Side-chain swaps in an antibody Fv modelled against the helicase YoaA

The target is the Staphylococcus DinG family ATP-dependent helicase YoaA, possibly a single domain of it.

Target sequence: MGMATYAVVDLETTGNQLDFDDIIQIGITFVRNNQIIDTYHSMIRTNLEIPPFIQALTSIEENMLQQAPYFNQVAQEIYDKIKDCIFVAHNVDFDLNFIKKAFKDCNIQYRPKKVIDTLEIFKIAFPTDKSYH

Starting Fv, numbered sequentially along each chain: VH: DVQLQESGPSLVKPSQTLSLTCSVTGDSITGRSWSWIRKFPGNRLEYMGYVYRKGRIAYNPSLKSRISITRDTSKNQYYLDLNSVTTEDTATYYCANSDHDYWGQGTLVTVSA VL: DIVLTQSPATLSVTPGNSVSLSCRASQSISKFLHWYQQKSHESPRLLIKAATTLESGIPSRFSGSGSGTDFTLSINSVETEDFGMYFCQQLYSFPFTFGGGTKLEIK

The two are predicted to dock like this:
């Protein structure tokens, strides 16, 4: 009761470059007491051109984004859901930097109290990693 | 700080499998997307395969039946296997990240009887 | 596959002069083109991303222009360290094909 809630964030982007690329999909799984207590999912509209390879790689085509909100339309809702959560992602710097920039562009300062990289926790707990793609 | 190093045999006989290793230091291989690229004699470059940071793999269709890319996260290594090689596979082989700002030094593989 | 045609194949220049290298795509690739330099016995070095964006650490005498099918790499006041091979690569559609290269050599 009053235990921490973990926000497990997974993003898809138009590319890997923070200054040039946008978030196009966000998924969040909320975990408390080792149980999923909520989920959030949204496609995110972008004005950037998405090359065919990125569309194929992500399975996200431009037409799937035409009715999606822009990030600024959902930013406050997402912020209110995650502001008091422990931020968790696989390879956390990627997702955290993208979401911080997206919030900053909406004049929201996102500063999670605690950040956990599932990759780093897995390496520490199980040094002989056998994970596959 | 990211460094890539290709390793493997410099000579392979026709019909054998060419096997190369890309060793990565300064970053985790699961944090980025990675590529294998080769340069033939005469300065022709060919993109061989791509590994998305989330695990999806795309192979050049010209190599699809012969190419396999795998990884070992505990060793922070990517592997290239190219089956049934011919003298036409003689080339310098590179590993690189998908943004192509980090490249290995390249390793020359000669296919000869 | 998208074909990239680079011209000229060889370009001889006296240091201090300026040059332009051409890359032409067989179909529109929008802005999704990279430029590389490769000196003898070295790995390729990224110069320009997305047709026009200068990579960090690359001298400002390098610039890129173009979109669609026609792209240009310009070197203002060539220096002796600039001699070598130059390649373009499209990143619009897999496989990410390369041009045949332009050799920049001392006149």
């Amino acid at each position: 009761m009053g235990m921490a809630t973990y926000a497990v964030v997974d993003l898809e982007t138009t590319g890997n470059q923070l200054d040039f690329d946008d978030i196009i999909q966000i998924g969040i799984t909320f975990v408390r007491n080792n149980q999923i207590i909520d989920t959030y999912h949204s496609m995110i509209r972008t004005n950037l051109e998405i090359p065919p390879f990125i569309q194929a790689l992500t399975s996200i085509e431009e037409n799937m984004l035409q009715q999606a909100p822009y990030f600024n339309q959902v930013a406050q809702e997402i912020y209110d859901k995650i502001k008091d959560c422990i931020f968790v992602a696989h390879n956390v710097d990627f997702d955290l930097n993208f979401i911080k920039k997206a919030f900053k562009d909406c004049n929201i300062q996102y500063r999670p109290k605690k950040v956990i990289d599932t990759l780093e926790i897995f390496k520490i707990a199980f040094p002989t990693d056998k994970s596959y793609h | 700080d990211v460094q890539l190093q290709e390793s493997g045999p410099s000579l392979v006989k026709p019909s054998q499998t060419l096997s190369l290793t890309c060793s990565v230091t300064g970053d985790s291989i699961t944090g980025r997307s990675w590529s294998w690229i080769r340069k033939f004699p005469g300065n022709r470059l060919e993109y061989m395969g791509y590994v998305y940071r989330k695990g999806r793999i795309a192979y050049n269709p010209s190599l699809k039946s012969r190419i396999s890319i795998t990884r070992d996260t505990s060793k922070n290594q990517y592997y290239l296997d190219l089956n049934s090689v011919t003298t036409e596979d003689t080339a310098t082989y590179y590993c690189a990240n998908s943004d192509h700002d980090y490249w290995g030094q390249g390793t020359l593989v000669t296919v000869s009887a | 596959d998208i074909v990239l045609t680079q011209s000229p194949a060889t370009l001889s220049v006296t240091p201090g002069n300026s040059v332009s290298l051409s890359c032409r795509a067989s179909q529109s690739i929008s802005k999704f083109l990279h430029w590389y330099q490769q000196k003898s016995h070295e790995s390729p070095r990224l110069l320009i991303k997305a047709a026009t964006t200068l990579e960090s650490g690359i001298p400002s005498r390098f610039s890129g222009s173009g979109s669609g099918t026609d792209f240009t790499l310009s070197i203002n006041s060539v220096e002796t360290e600039d001699f070598g091979m130059y390649f373009c690569q499209q990143l619009y559609s897999f496989p990410f094909t390369f041009g045949g290269g332009t050799k920049l050599e001392i006149k």

Every structure and binding effect described here is predicted by computation, not measured.

Heavy G31L + R53T is predicted to impair binding relative to the starting design, the first reference. In CDR-H1, Gly31 hydrogen-bonds through its backbone to target Asn91, while Arg53 of CDR-H2 lies against target Phe94. The mutant cannot be placed reliably, but leucine may crowd the loop, and threonine may be too short to replace arginine.

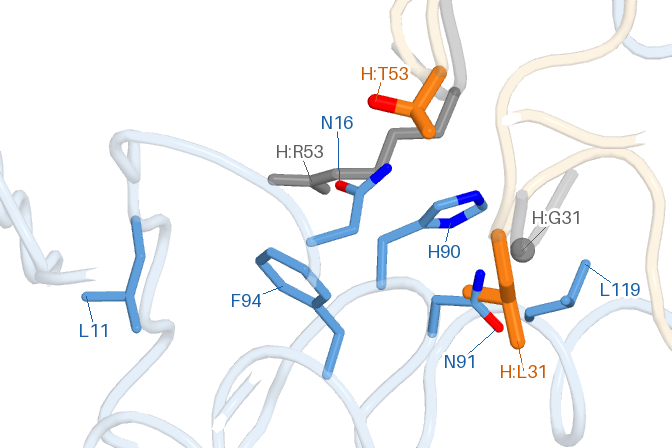
Heavy G31L + R53T overlaid on the reference pose near target Asn91 and Phe94, with old side chains gray, new ones orange and target residues blue. Each close-up shows one of several predicted models, with close polar atoms joined by dashes; only those that persist from model to model count as bonds in the text.

Light S30E + Y92W is expected to reduce affinity sharply. In the reference, Ser30 of CDR-L1 hydrogen-bonds to target Glu49, and Tyr92 of CDR-L3 rests on target Pro52. No dependable pose emerges, although a glutamate facing Glu49 would plausibly be repelled.

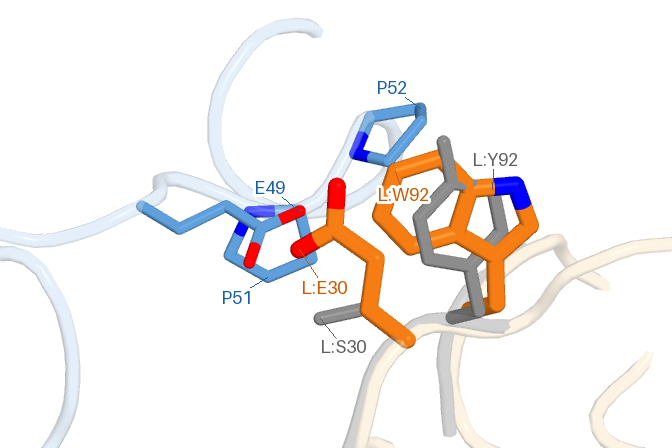
Light S30E + Y92W overlaid on the reference pose, with target Glu49, Pro51 and Pro52.

Heavy G31N + I57R is less likely to bind, by the model, and its placement is uncertain. Ile57 has no lasting target contact to lose. Suspicion therefore falls on replacing the flexible glycine beside target Asn91, though the added charge could also matter.

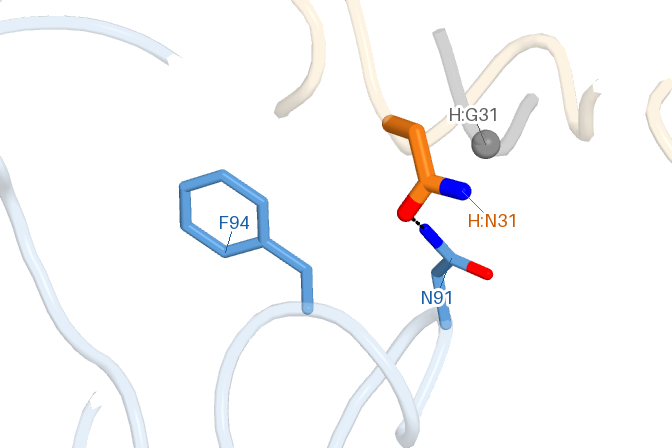
Heavy G31N with target Asn91 and Phe94.

Heavy T30L + light L91T is expected to enhance affinity and becomes the reference. Heavy Thr30 only grazes target His90 and Leu119, whereas the longer, nonpolar leucine packs against target Leu119, Lys123 and Tyr132. Light position 91 stays marginal, but neighbouring Tyr92 gains a backbone-to-backbone hydrogen bond with target Phe53. Either change could supply the benefit.

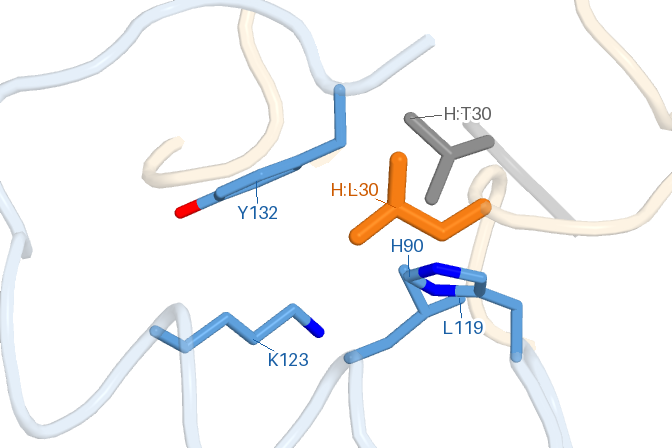
Heavy T30L with target His90, Leu119, Lys123 and Tyr132.

With heavy L30F + R53L, the model finds binding less likely. Phe30 loses the leucine's packing, and Leu53 still meets target Phe94 but cannot make the arginine's hydrogen bond to the target Leu11 backbone. The pose shifts: heavy Tyr52 and Lys54 lose their polar bonds to target Glu12, and a new salt bridge to it from heavy Arg56 apparently does not compensate.

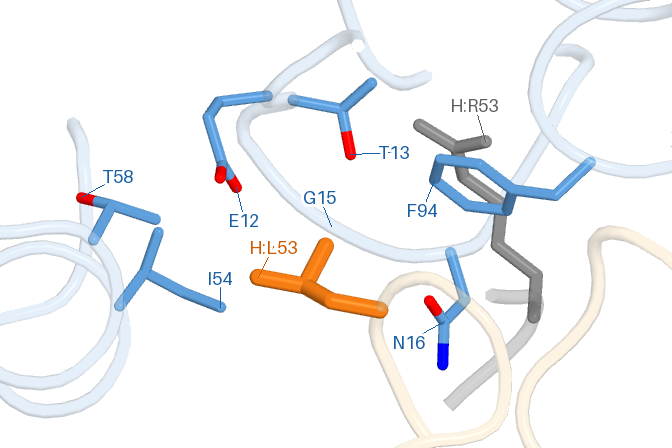
Heavy R53L near target Glu12 and Phe94, with the reference overlaid on the new pose.

Heavy G31S + light K49F is predicted to impair binding. Ser31 touches target Asn91 but lacks the glycine's backbone hydrogen bond, again suggesting that a side chain fits poorly here. At light framework position 49, the lysine's packing against target Phe20 gives way to phenylalanine against the polar target Gln17.

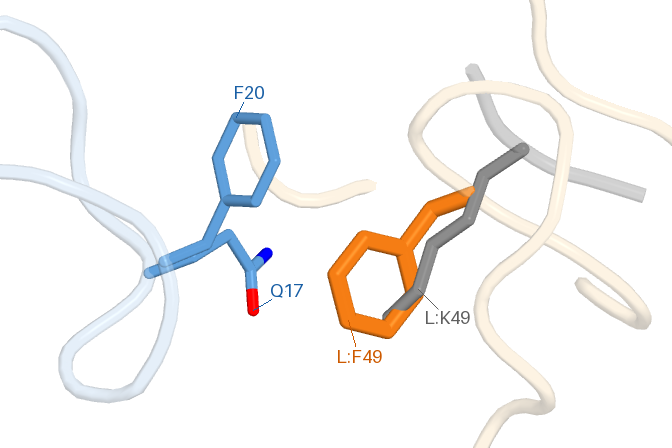
Light K49F with target Gln17 and Phe20.

A large reduction in affinity is expected for heavy D99N + light Y92M, which yields no trustworthy pose. Asp99 of CDR-H3 lies against target Gln17, while light Tyr92 covers target Pro51 and Pro52. Aromatic rings stack well on proline, so methionine may be a poor substitute, but the loss of Asp99's charge may contribute too.

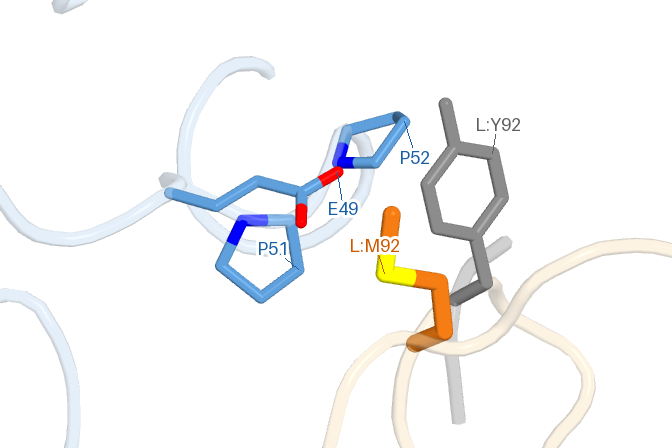
Light Y92M with target Glu49, Pro51 and Pro52.

Heavy K54P + R56M is far less likely to bind, by the model. Lys54 forms salt bridges with target Asp10 and Glu12 and hydrogen-bonds to the target Leu11 backbone, while Arg56 bonds to the backbone of target Ala56 and Leu57. The mutant's position is unresolved, but neither new side chain offers a charge or a hydrogen-bond donor, and proline may also distort CDR-H2.

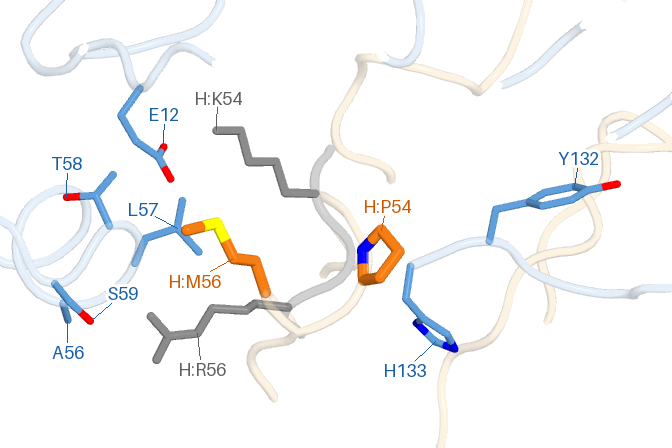
Heavy K54P + R56M overlaid on the reference pose, with target Glu12, Ala56, Leu57 and Ser59.

Heavy L30S + light Y92W is predicted to improve binding, and both swaps are carried forward. Heavy Ser30 retains only the contact with target Leu119. The broader ring of light Trp92 spans target Glu49, Ile50, Pro51 and Pro52, which may outweigh that loss and the missing backbone bond to target Phe53. This points to light S30E as the liability in the earlier tryptophan mutant, although the backgrounds differ.

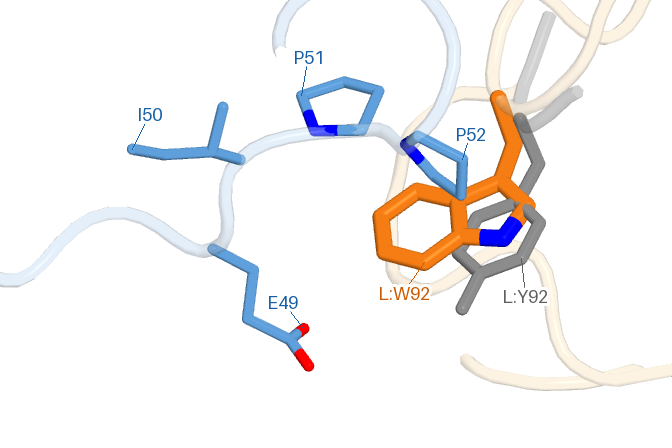
Light Y92W with target Glu49, Ile50, Pro51 and Pro52.

Heavy R53W + light S30N is expected to reduce affinity greatly. Light Asn30 preserves the hydrogen bond to target Glu49. Heavy Trp53 reaches target Gly15, Asn16 and Ile54 as well as Phe94, but gives up the bond to the target Leu11 backbone. Heavy Tyr50 and Lys54 also lose packing on target Leu57 and Glu12, respectively, so the bulky, uncharged ring probably unsettles CDR-H2.

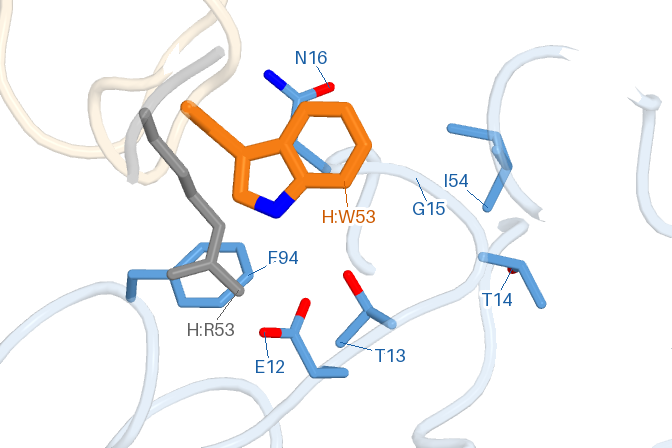
Heavy R53W with target Gly15, Asn16, Ile54 and Phe94.

For heavy R32Y + light F94M, the model predicts impaired binding. Heavy Tyr32 packs against target Asn91, which the arginine only brushes, and light Met94 keeps the contact with target Phe53. These contacts do not explain the decline; losing a positive charge or an aromatic pairing might.

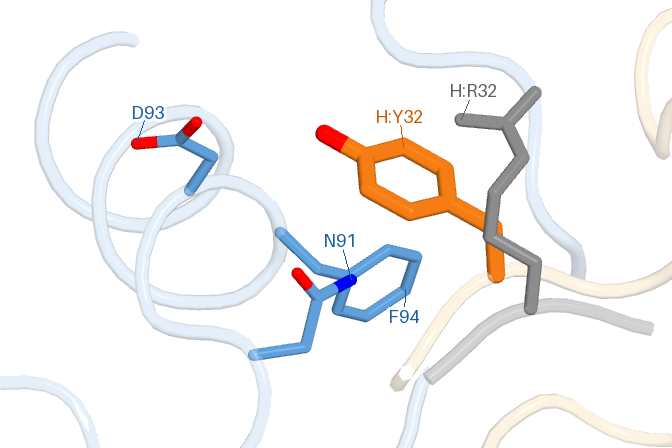
Heavy R32Y with target Asn91, Asp93 and Phe94.

Heavy A58L + light F96M is more likely to bind, by the model, and takes over as the reference. Heavy Ala58 scarcely reaches target Phe53, whereas leucine packs on both Phe53 and Leu57, plausibly filling space over this hydrophobic patch. Light Met96 stays against Phe53. Elsewhere, heavy Ser30 gains a hydrogen bond to target His90, and light Trp92 loses touch with target Ile50.

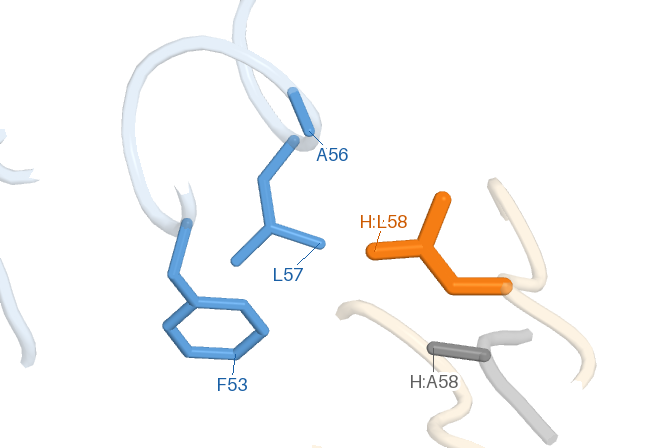
Heavy A58L with target Phe53, Ala56 and Leu57.

Heavy Y52R + D99Q is predicted to impair binding severely. Arg52 turns the tyrosine's hydrogen bond with target Glu12 into a salt bridge, while Gln99 trades a hydrogen bond with target Gln17 for one with the target Asn16 backbone. Some contacts appear elsewhere, but heavy Arg53 loses its own salt bridge to Glu12, Lys54 its packing there, and Ser30 its bond to target His90. Another cation may simply compete with those already around Glu12.

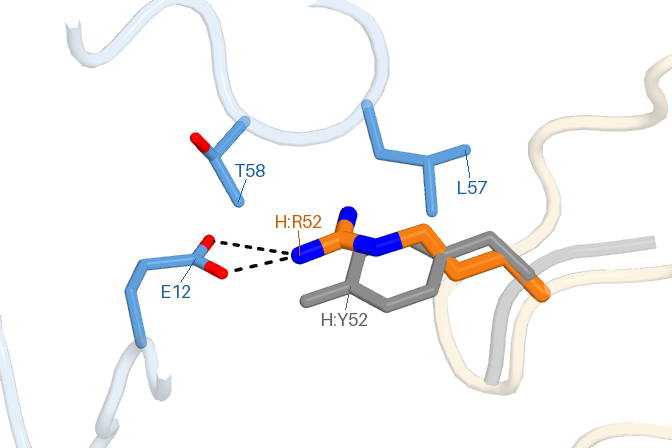
Heavy Y52R with target Glu12, Leu57 and Thr58.

Reduced affinity is expected from heavy S33N + R56Y. Asn33 comes only just within reach of target Asn16. Tyr56 keeps the packing and backbone bond at target Leu57 but drops the bonds to target Ala56 and Ser59, probably because one hydroxyl cannot replace arginine's several donors. The bond from heavy Ser30 to target His90 also disappears.

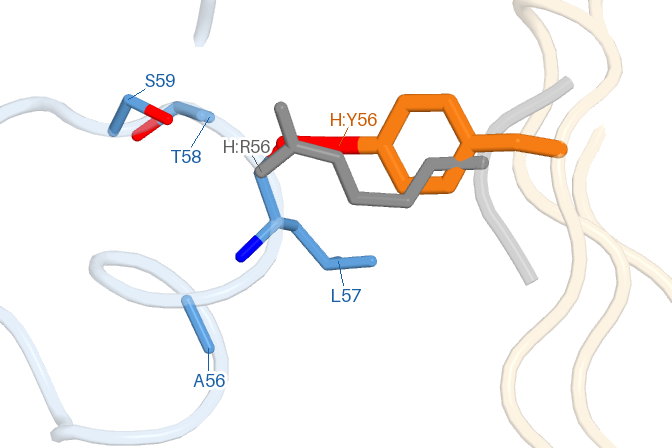
Heavy R56Y with target Ala56, Leu57, Thr58 and Ser59.

Heavy S33D + S98G is expected to enhance affinity and is retained. Ser33 has no persistent contact, but Asp33 hydrogen-bonds to target Asn16, taking over a role that Ser98 of CDR-H3 gives up on becoming glycine. A carboxylate may be the better partner for this amide, and the glycine may make room. Heavy Leu58 also extends its packing to target Ala56.

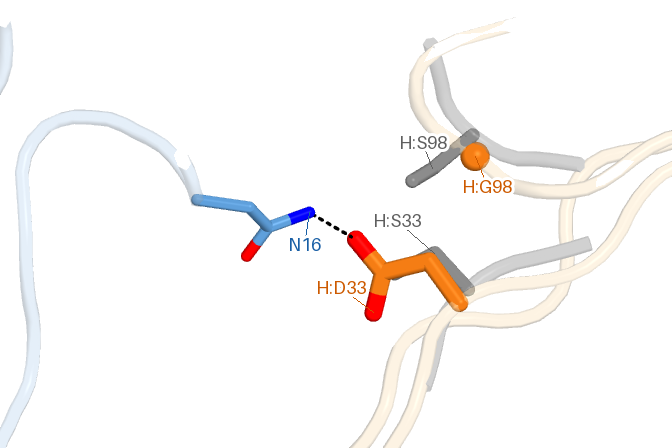
Heavy S33D + S98G with target Asn16.

This last mutant is the best design overall, with a confidently modelled interface and a large predicted improvement in binding over the start. It carries heavy T30S + S33D + A58L + S98G and light L91T + Y92W + F96M.

Final Fv: VH: DVQLQESGPSLVKPSQTLSLTCSVTGDSISGRDWSWIRKFPGNRLEYMGYVYRKGRILYNPSLKSRISITRDTSKNQYYLDLNSVTTEDTATYYCANGDHDYWGQGTLVTVSA VL: DIVLTQSPATLSVTPGNSVSLSCRASQSISKFLHWYQQKSHESPRLLIKAATTLESGIPSRFSGSGSGTDFTLSINSVETEDFGMYFCQQTWSFPMTFGGGTKLEIK

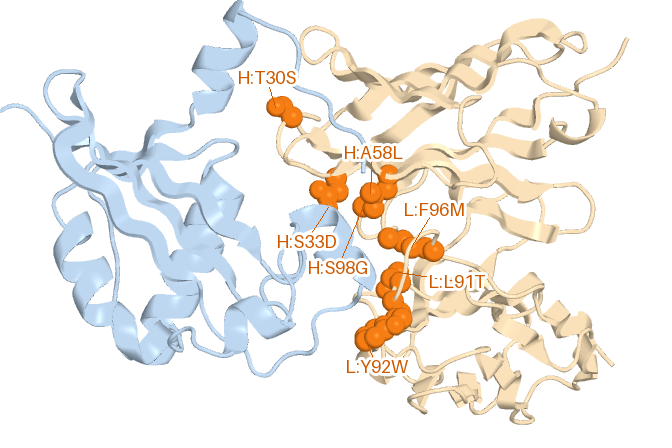
The final complex, with the target pale blue, the binder pale orange and side chains that differ from the start as orange spheres.

Although every swap was tested in a pair, the predictions consistently favor a polar anchor beside a hydrophobic patch. Heavy Tyr52, Arg53 and Lys54 supply donors and positive charge around target Asp10, Leu11 and Glu12, while heavy Arg56 bonds to target Ala56 and Ser59. The patch at target Phe53 and Leu57 suits aromatic or sizeable nonpolar side chains: heavy Tyr50 and Leu58, and light Phe94 and Met96. Target Pro51 and Pro52 are best covered by rings, from light Phe32 and Trp92.

Around this core, the model prefers glycine at heavy 31, serines at heavy 30 and light 30, and aspartates at heavy 33 and 99 facing target Asn16 and Gln17. It disfavors mutants that add a side chain at heavy 31, put an acid opposite target Glu49, strip the positive charges from CDR-H2 or add another at heavy 52. Extra packing appears worthwhile when it leaves the polar network around target Glu12 intact.